The starting design was a 90-residue helical minibinder, modelled against an archaeal HTH arsR-type domain-containing protein. All structures and effects reported here came from a structural model and, although plausible, have not been verified by experiment.

Target sequence: MVQSIDELVKIGEALGNPVRVKILKMLCEKEWYVYELAKELGISRQLLYLHLKKLEKAGLVESELRLEPGDPRAKKYYKAKKFKIVITNETLKNLKEV

Starting binder sequence: GEGESVEEVKESLIAAGLAGFEASRQSPEAFGAFIKKFFAGDENTSLENREDTMLELAEFLRDNGKISKADMEEFKENTRAYFAYLAANQ

Modelled complex:
């Protein structure tokens, strides 16, 4: 639940870019190995990483290391966190300043 | 094998960000070339959203202790000036 002005602003900034919204949509559909996600989006891994950090700071995505069958290397996967963001006159009235 | 880890991508982003900061100090041509390369393949992001992403890159460098607060603000101002120039010369 969004509790503060700072938290709401971070969410707004994270969602204010169509590439980040597309990333989030894809992460809601399944978990993604980070390099495959960059390839599917057609953007650099550097740009994807910057976007993922913005989404992480907003509390919308998280990562984990995973071993895949047939591949001895641990791979970093991203997934959407479980969230529900509801913005109403009442939730805004009750936001904390910090 | 030795594929690029996410930590190696982070270090690569730091290096690219520092190069972008230096390009922003050098010339509009150098900065424009950096931005074109940085956003290669990203056809869906408007100039406004590219500007915001470059501002985030400056903050990322500061958050990782790679540039001073003053340098971060300079990078941001150089970014805003560049995109204002592009908007005025469309």
């Amino acid at each position: 639940m969004v509790q503060s002005i700072d938290e709401l602003v971070k969410i707004g900034e994270a969602l204010g870019n169509p590439v980040r919204v597309k990333i989030l949509k894809m992460l809601c559909e399944k978990e993604w190995y980070v390099y495959e996600l960059a390839k599917e989006l057609g953007i650099s891994r550097q740009l994807l990483y910057l976007h993922l950090k913005k989404l992480e700071k907003a509390g919308l995505v998280e990562s984990e290391l995973r071993l895949e069958p047939g591949d001895p290397r641990a791979k970093k996967y991203y997934k959407a966190k479980k969230f529900k963001i509801v913005i109403t006159n009442e939730t805004l009235k009750n936001l904390k300043e910090v | 094998g030795e594929g690029e880890s996410v930590e190696e991508v982070k270090e690569s982003l730091i290096a690219a960000g520092l190069a972008g900061f230096e390009a922003s100090r050098q010339s509009p041509e150098a900065f424009g070339a950096f931005i074109k390369k940085f956003f290669a393949g990203d056809e869906n992001t408007s100039l406004e959203n590219r500007e915001d992403t470059m501002l985030e890159l400056a903050e990322f460098l500061r958050d990782n202790g790679k540039i001073s607060k003053a340098d971060m603000e300079e990078f941001k101002e150089n970014t805003r000036a560049y995109f204002a120039y592009l908007a005025a010369n469309q």

On the binder's first helix, V6, V9, K10 and L13 gathered around target Y49, and S12 hydrogen-bonded to target Q46. F38 and F39 of the second helix covered target L47, while binder L13, F38, L57 and F60 converged on target L50. Around this hydrophobic centre, binder E4, E56 and D63 formed salt bridges with target R45, K54 and K57, respectively. Each candidate was made from the best design so far, the incumbent, and compared with it.

## Candidate 1: K10A

The first-helix change K10A left predicted affinity about the same and was not kept. Alanine still lay against target Y49, as lysine had, suggesting that this contact needed neither a long side chain nor a positive charge.

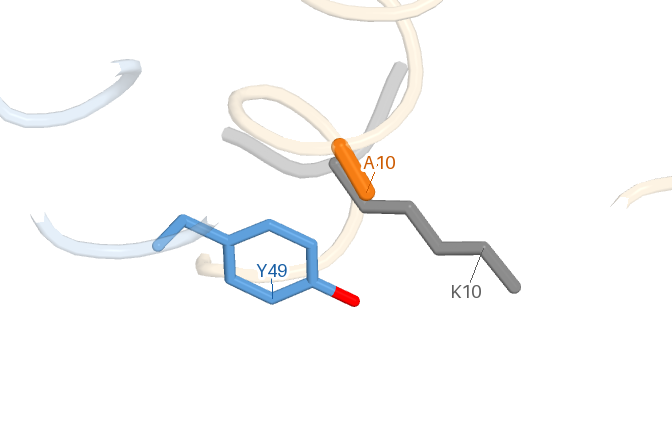
K10A beside target Y49, with the old side chain in gray, the new one in orange and target residues in blue. These views use one predicted model apiece and draw its polar contacts as dashes; a bond that most other predictions lack is treated as absent in the text.

## Candidate 2: E4K

E4K, in the N-terminal loop, was predicted to destabilize the complex. Glutamate had formed a salt bridge with target R45, whereas lysine only grazed it, and binder N49 also lost touch with target N17. Reversing the charge probably turned an attraction into a repulsion.

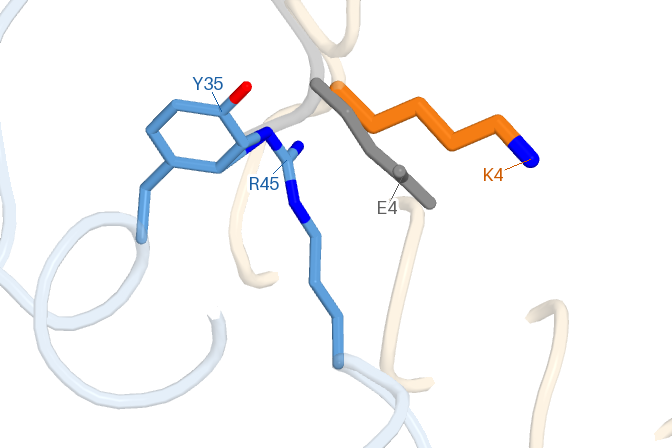
E4K with target Y35 and R45.

## Candidate 3: L13W

With L13W, predicted affinity decreased sharply. The first-helix leucine had nestled among target Q46, Y49 and L50, and an indole ring was plausibly too large for that space. The variant could not be placed reliably on the target, so its contacts remained unknown.

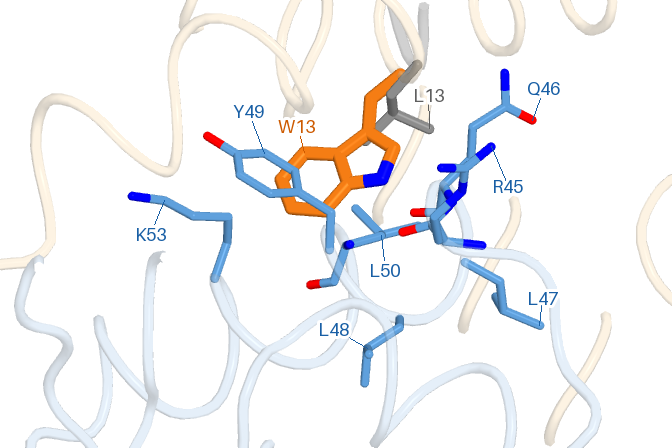
L13W laid onto the earlier design's pose, among target residues including Q46, Y49 and L50.

## Candidate 4: D42E

D42E, in the loop after the second helix, increased predicted affinity and became the incumbent. Aspartate had rested against target I43; glutamate instead met target V19 and L47 and hydrogen-bonded to H51. The extra methylene apparently brought the carboxylate within reach of the histidine while offering more nonpolar surface to its neighbours.

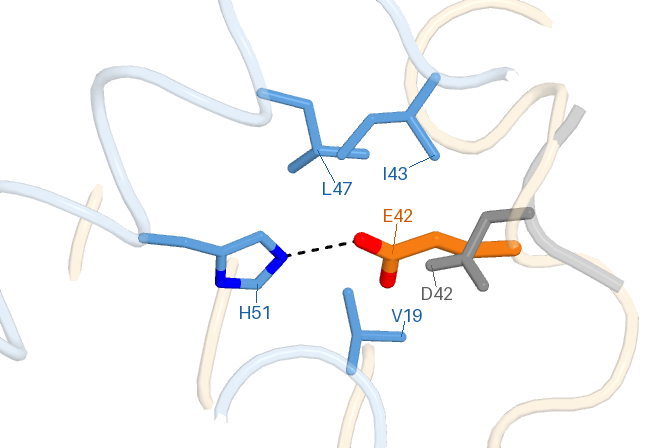
D42E with target V19, I43, L47 and H51.

## Candidate 5: E2D

E2D made no appreciable difference to predicted affinity, and the incumbent stood. Glutamate had touched target Y35, whereas the shorter aspartate only brushed target Y33. This contact near the binder's N-terminus therefore seemed dispensable.

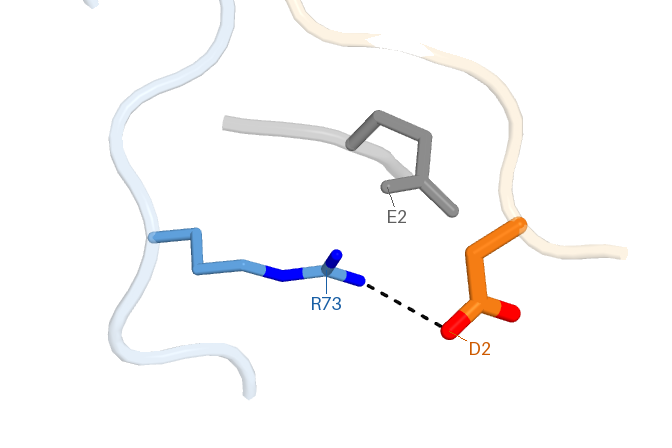
E2D near target R73, with the old binder laid onto the new pose.

## Candidate 6: T45R

The loop change T45R was predicted to destabilize the complex severely. Threonine had made only glancing contact with target P18 and V19, and arginine found no lasting partner. Nearby, binder E42 lost its contact with target V19 and its hydrogen bond to H51. A large cation may have disturbed the loop, at a cost that a new salt bridge from binder E59 to target K54 did not repay.

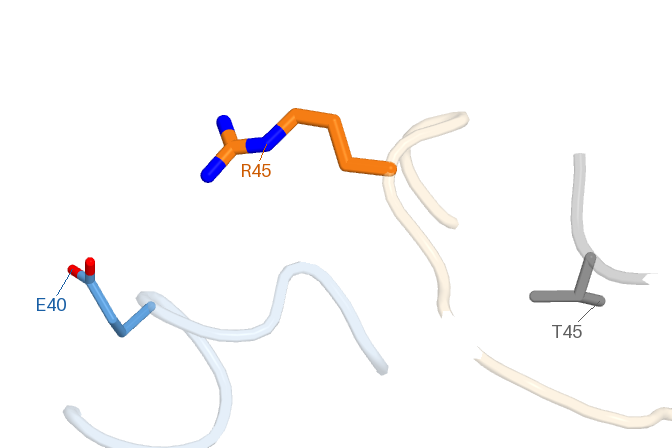
T45R and target E40, with the old binder laid onto the new pose.

## Candidate 7: G1Q

Predicted affinity was essentially unchanged by G1Q, which was not retained. The terminal glycine had no consistent partner, and glutamine scarcely reached target R73, as might be expected of a mobile chain end.

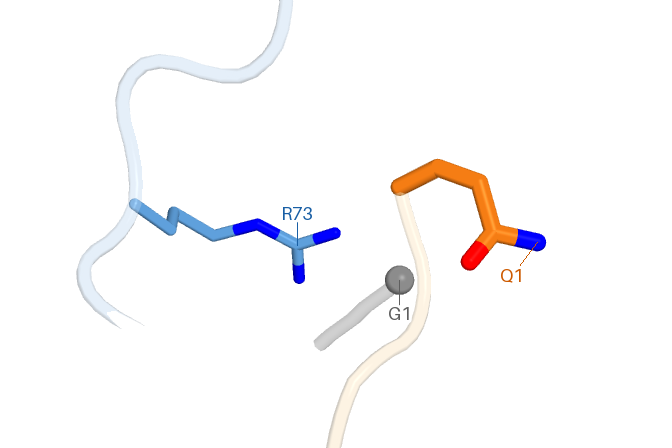
G1Q and target R73, with the old binder superimposed on the new pose.

## Candidate 8: L13Q

L13Q decreased predicted affinity. Glutamine kept the leucine's contact with target Q46 but gave up Y49 and L50, and binder V6 and K10 also came away from target Y49. A polar amide probably suited this hydrophobic patch poorly. Together with L13W, the result suggested that both size and nonpolar character mattered here.

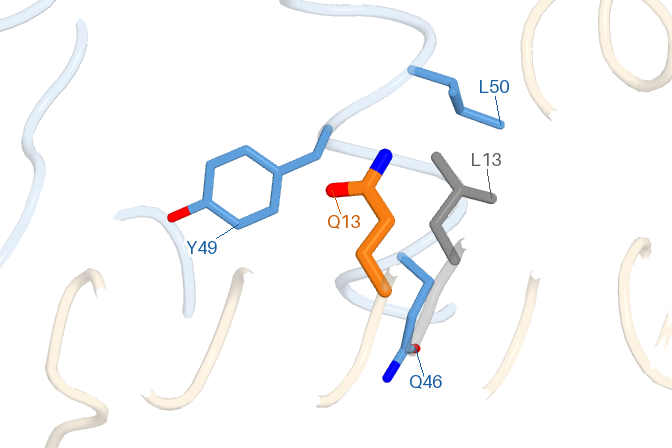
L13Q with target Q46, Y49 and L50.

## Candidate 9: V9W

V9W, on the first helix, had little effect on predicted affinity and was set aside. Valine had contacted target Y35, R45 and Y49. Tryptophan spread across target V34, R45, L48, Y49, L52 and Y78 and hydrogen-bonded to the R45 backbone. However, packing was lost between binder V6 and target Y49, and between binder S12 and target Q46, so gains and losses may have cancelled.

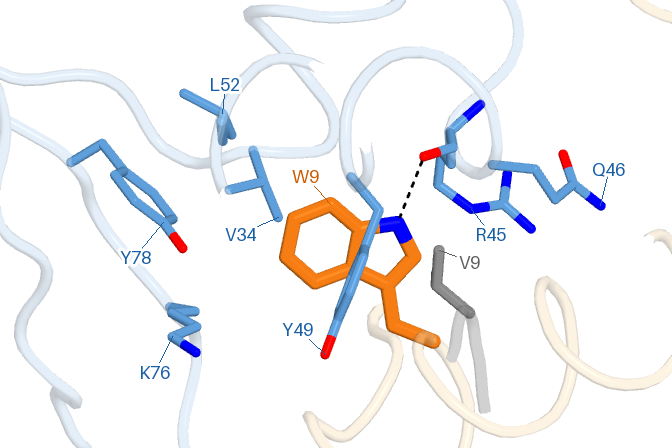
V9W among target residues including V34, R45, Y49, L52 and Y78.

## Candidate 10: N49W

On the third helix, N49W was predicted to destabilize the complex. Asparagine had lain beside target N17, whereas tryptophan reached target V19, I43 and H51, and the binder shifted. Binder E42 was parted from target V19, and binder S12 and L13 lost their packing against target Q46. The ring may have competed for the surface that the loop glutamate already used.

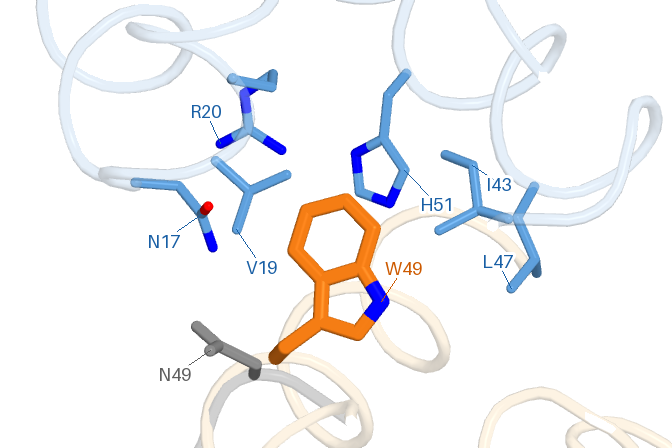
N49W near target N17, V19, I43 and H51, with the old binder laid onto the new pose.

## Candidate 11: R80K

R80K was neutral for predicted affinity, leaving the incumbent in place. Neither side chain engaged the target consistently from this fourth-helix position, and the exchange preserved the positive charge.

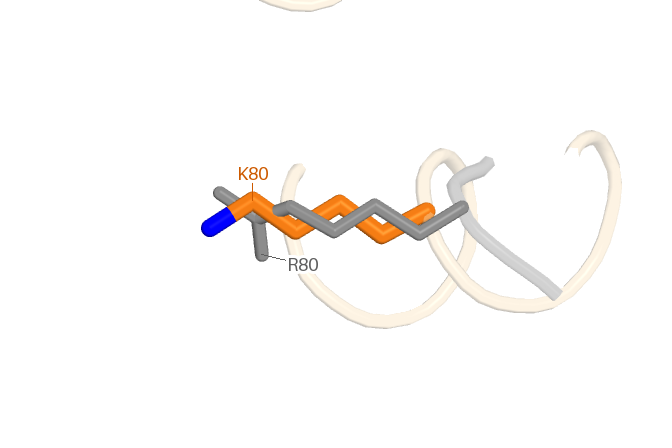
R80K, with no target residue close enough to be drawn.

## Candidate 12: F38D

F38D brought a large decrease in predicted affinity. The second-helix phenylalanine had covered target L47, but aspartate only skimmed target S44 and Q46. New salt bridges from binder D52 and E59 to target R20 and K54, respectively, apparently could not compensate for replacing a hydrophobic ring with a small, charged group.

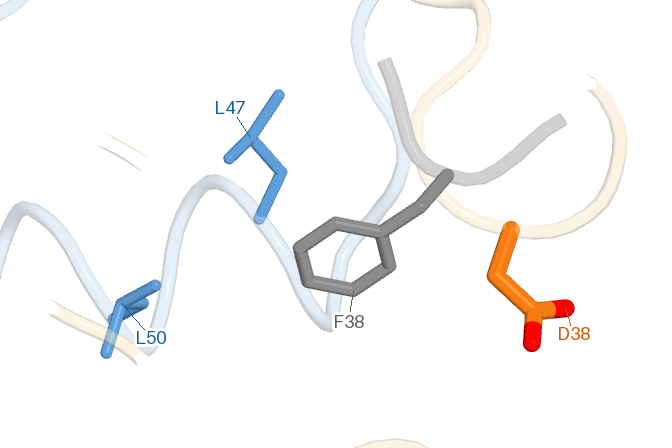
F38D with target L47 and L50.

## Candidate 13: E56D

The third-helix change E56D was predicted to stabilize the complex, making D42E+E56D the incumbent. Aspartate preserved the salt bridge to target K54 and added contact with target L50, while binder E4 regained its packing against target R45. The shorter acid may have fitted more snugly at the edge of the hydrophobic patch without sacrificing its charge pairing.

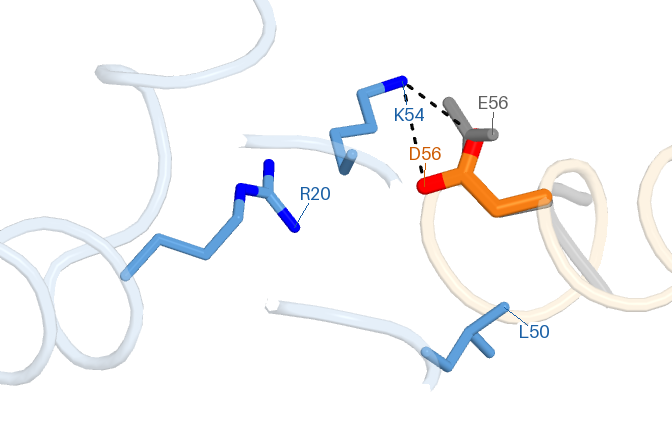
E56D with target R20, L50 and K54.

## Candidate 14: F60R

Predicted affinity decreased steeply with F60R. The third-helix phenylalanine had lain across target Y49 and L50; arginine kept Y49 but exchanged L50 for K53. The salt bridge from binder D63 to target K57 disappeared, as did the packing of binder D56 against target K54. Lost hydrophobic cover and a positive charge among lysines were both likely contributors.

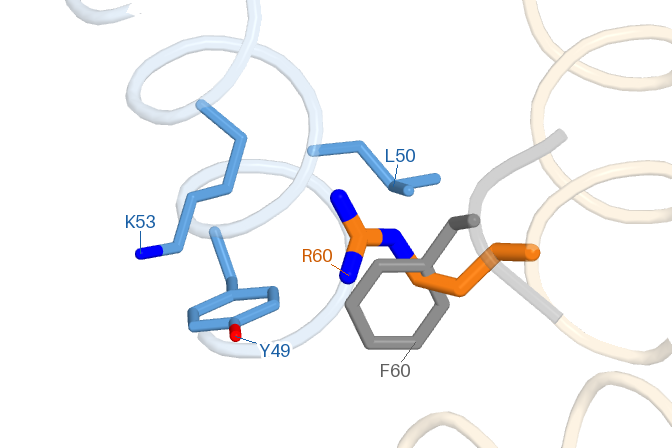
F60R with target Y49, L50 and K53.

## Candidate 15: E42D

E42D, which restored the starting residue, decreased predicted affinity. Aspartate returned to target I43, giving up target V19, L47 and the hydrogen bond to H51. New backbone hydrogen bonds from binder E4, S5 and V6 to target Y35 did not make up the difference, supporting the inference that this position needed glutamate's reach.

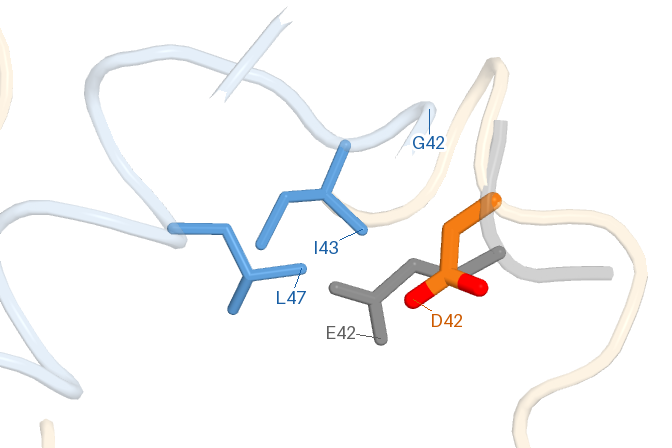
E42D near target G42, I43 and L47, with the old binder laid onto the new pose.

## Candidate 16: F39L

F39L, on the second helix, increased predicted affinity and was carried forward. Leucine sat against target L47 just as phenylalanine had, while binder L57 lost contact with target L50. The smaller side chain may have fitted more easily, but the contacts did not explain the gain.

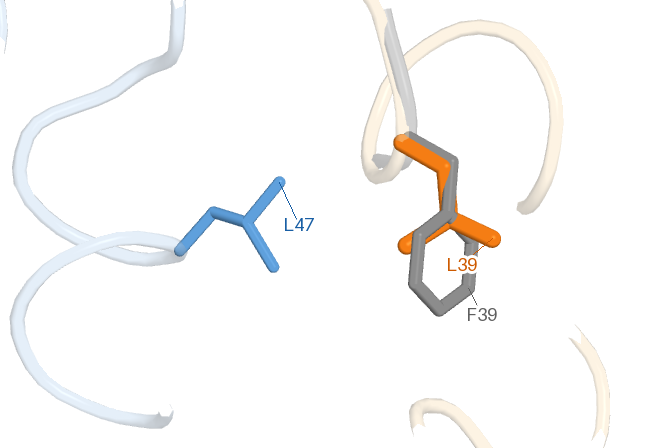
F39L beside target L47.

## Candidate 17: G41R

G41R was predicted to destabilize the complex greatly. The loop glycine had lightly touched target G42 and I43. Arginine leaned on target I43, but binder E42 lost target V19 and binder S12 lost its packing against target Q46. The loop may have depended on glycine's small size or backbone freedom to position the adjacent glutamate.

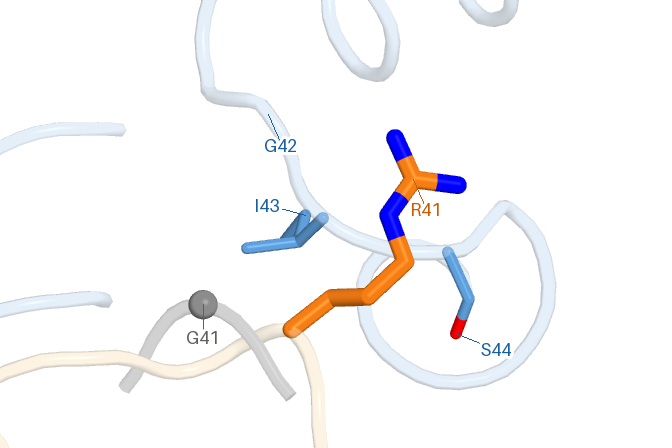
G41R with target G42, I43 and S44.

## The final design and the target's preferences

The best design overall was F39L+D42E+E56D, which had a confidently modelled interface and much higher predicted affinity than the start.

Final binder sequence: GEGESVEEVKESLIAAGLAGFEASRQSPEAFGAFIKKFLAGEENTSLENREDTMLDLAEFLRDNGKISKADMEEFKENTRAYFAYLAANQ

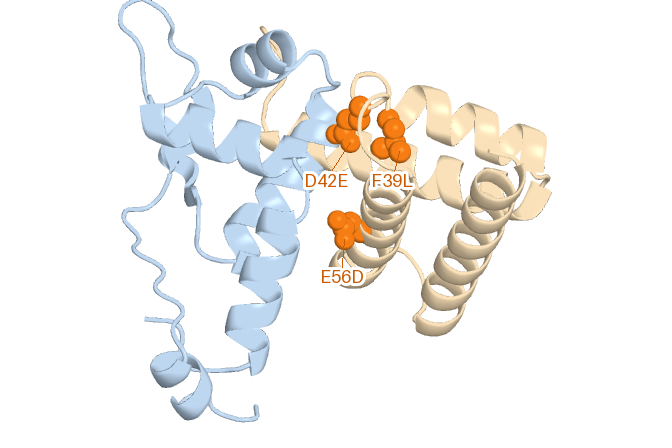
The whole final complex, with the target in pale blue, the binder in pale orange and the side chains of F39L+D42E+E56D as orange spheres.

The predictions favored a binder that covered target L47, Y49 and L50 with well-fitted hydrophobic side chains: leucine at binder positions 13 and 39, and phenylalanine at 38 and 60. Around this centre they favored acids, with binder E4 paired to target R45, binder D56 to target R20 and K54, and binder D63, which was never varied, to target K57. The preferred length depended on the site, with glutamate at binder position 42 reaching target H51 and aspartate faring better at 56.

The predictions disfavored polar or charged replacements in the hydrophobic centre, tryptophan at binder positions 13 and 49, lysine at 4, and arginine at 41 or 45 in the loop carrying E42. Binder positions 1, 2, 9, 10 and 80 tolerated the changes tried without benefit. Added bulk brought no predicted gain, and the favored changes were modest adjustments of size that preserved each side chain's charge or hydrophobic character.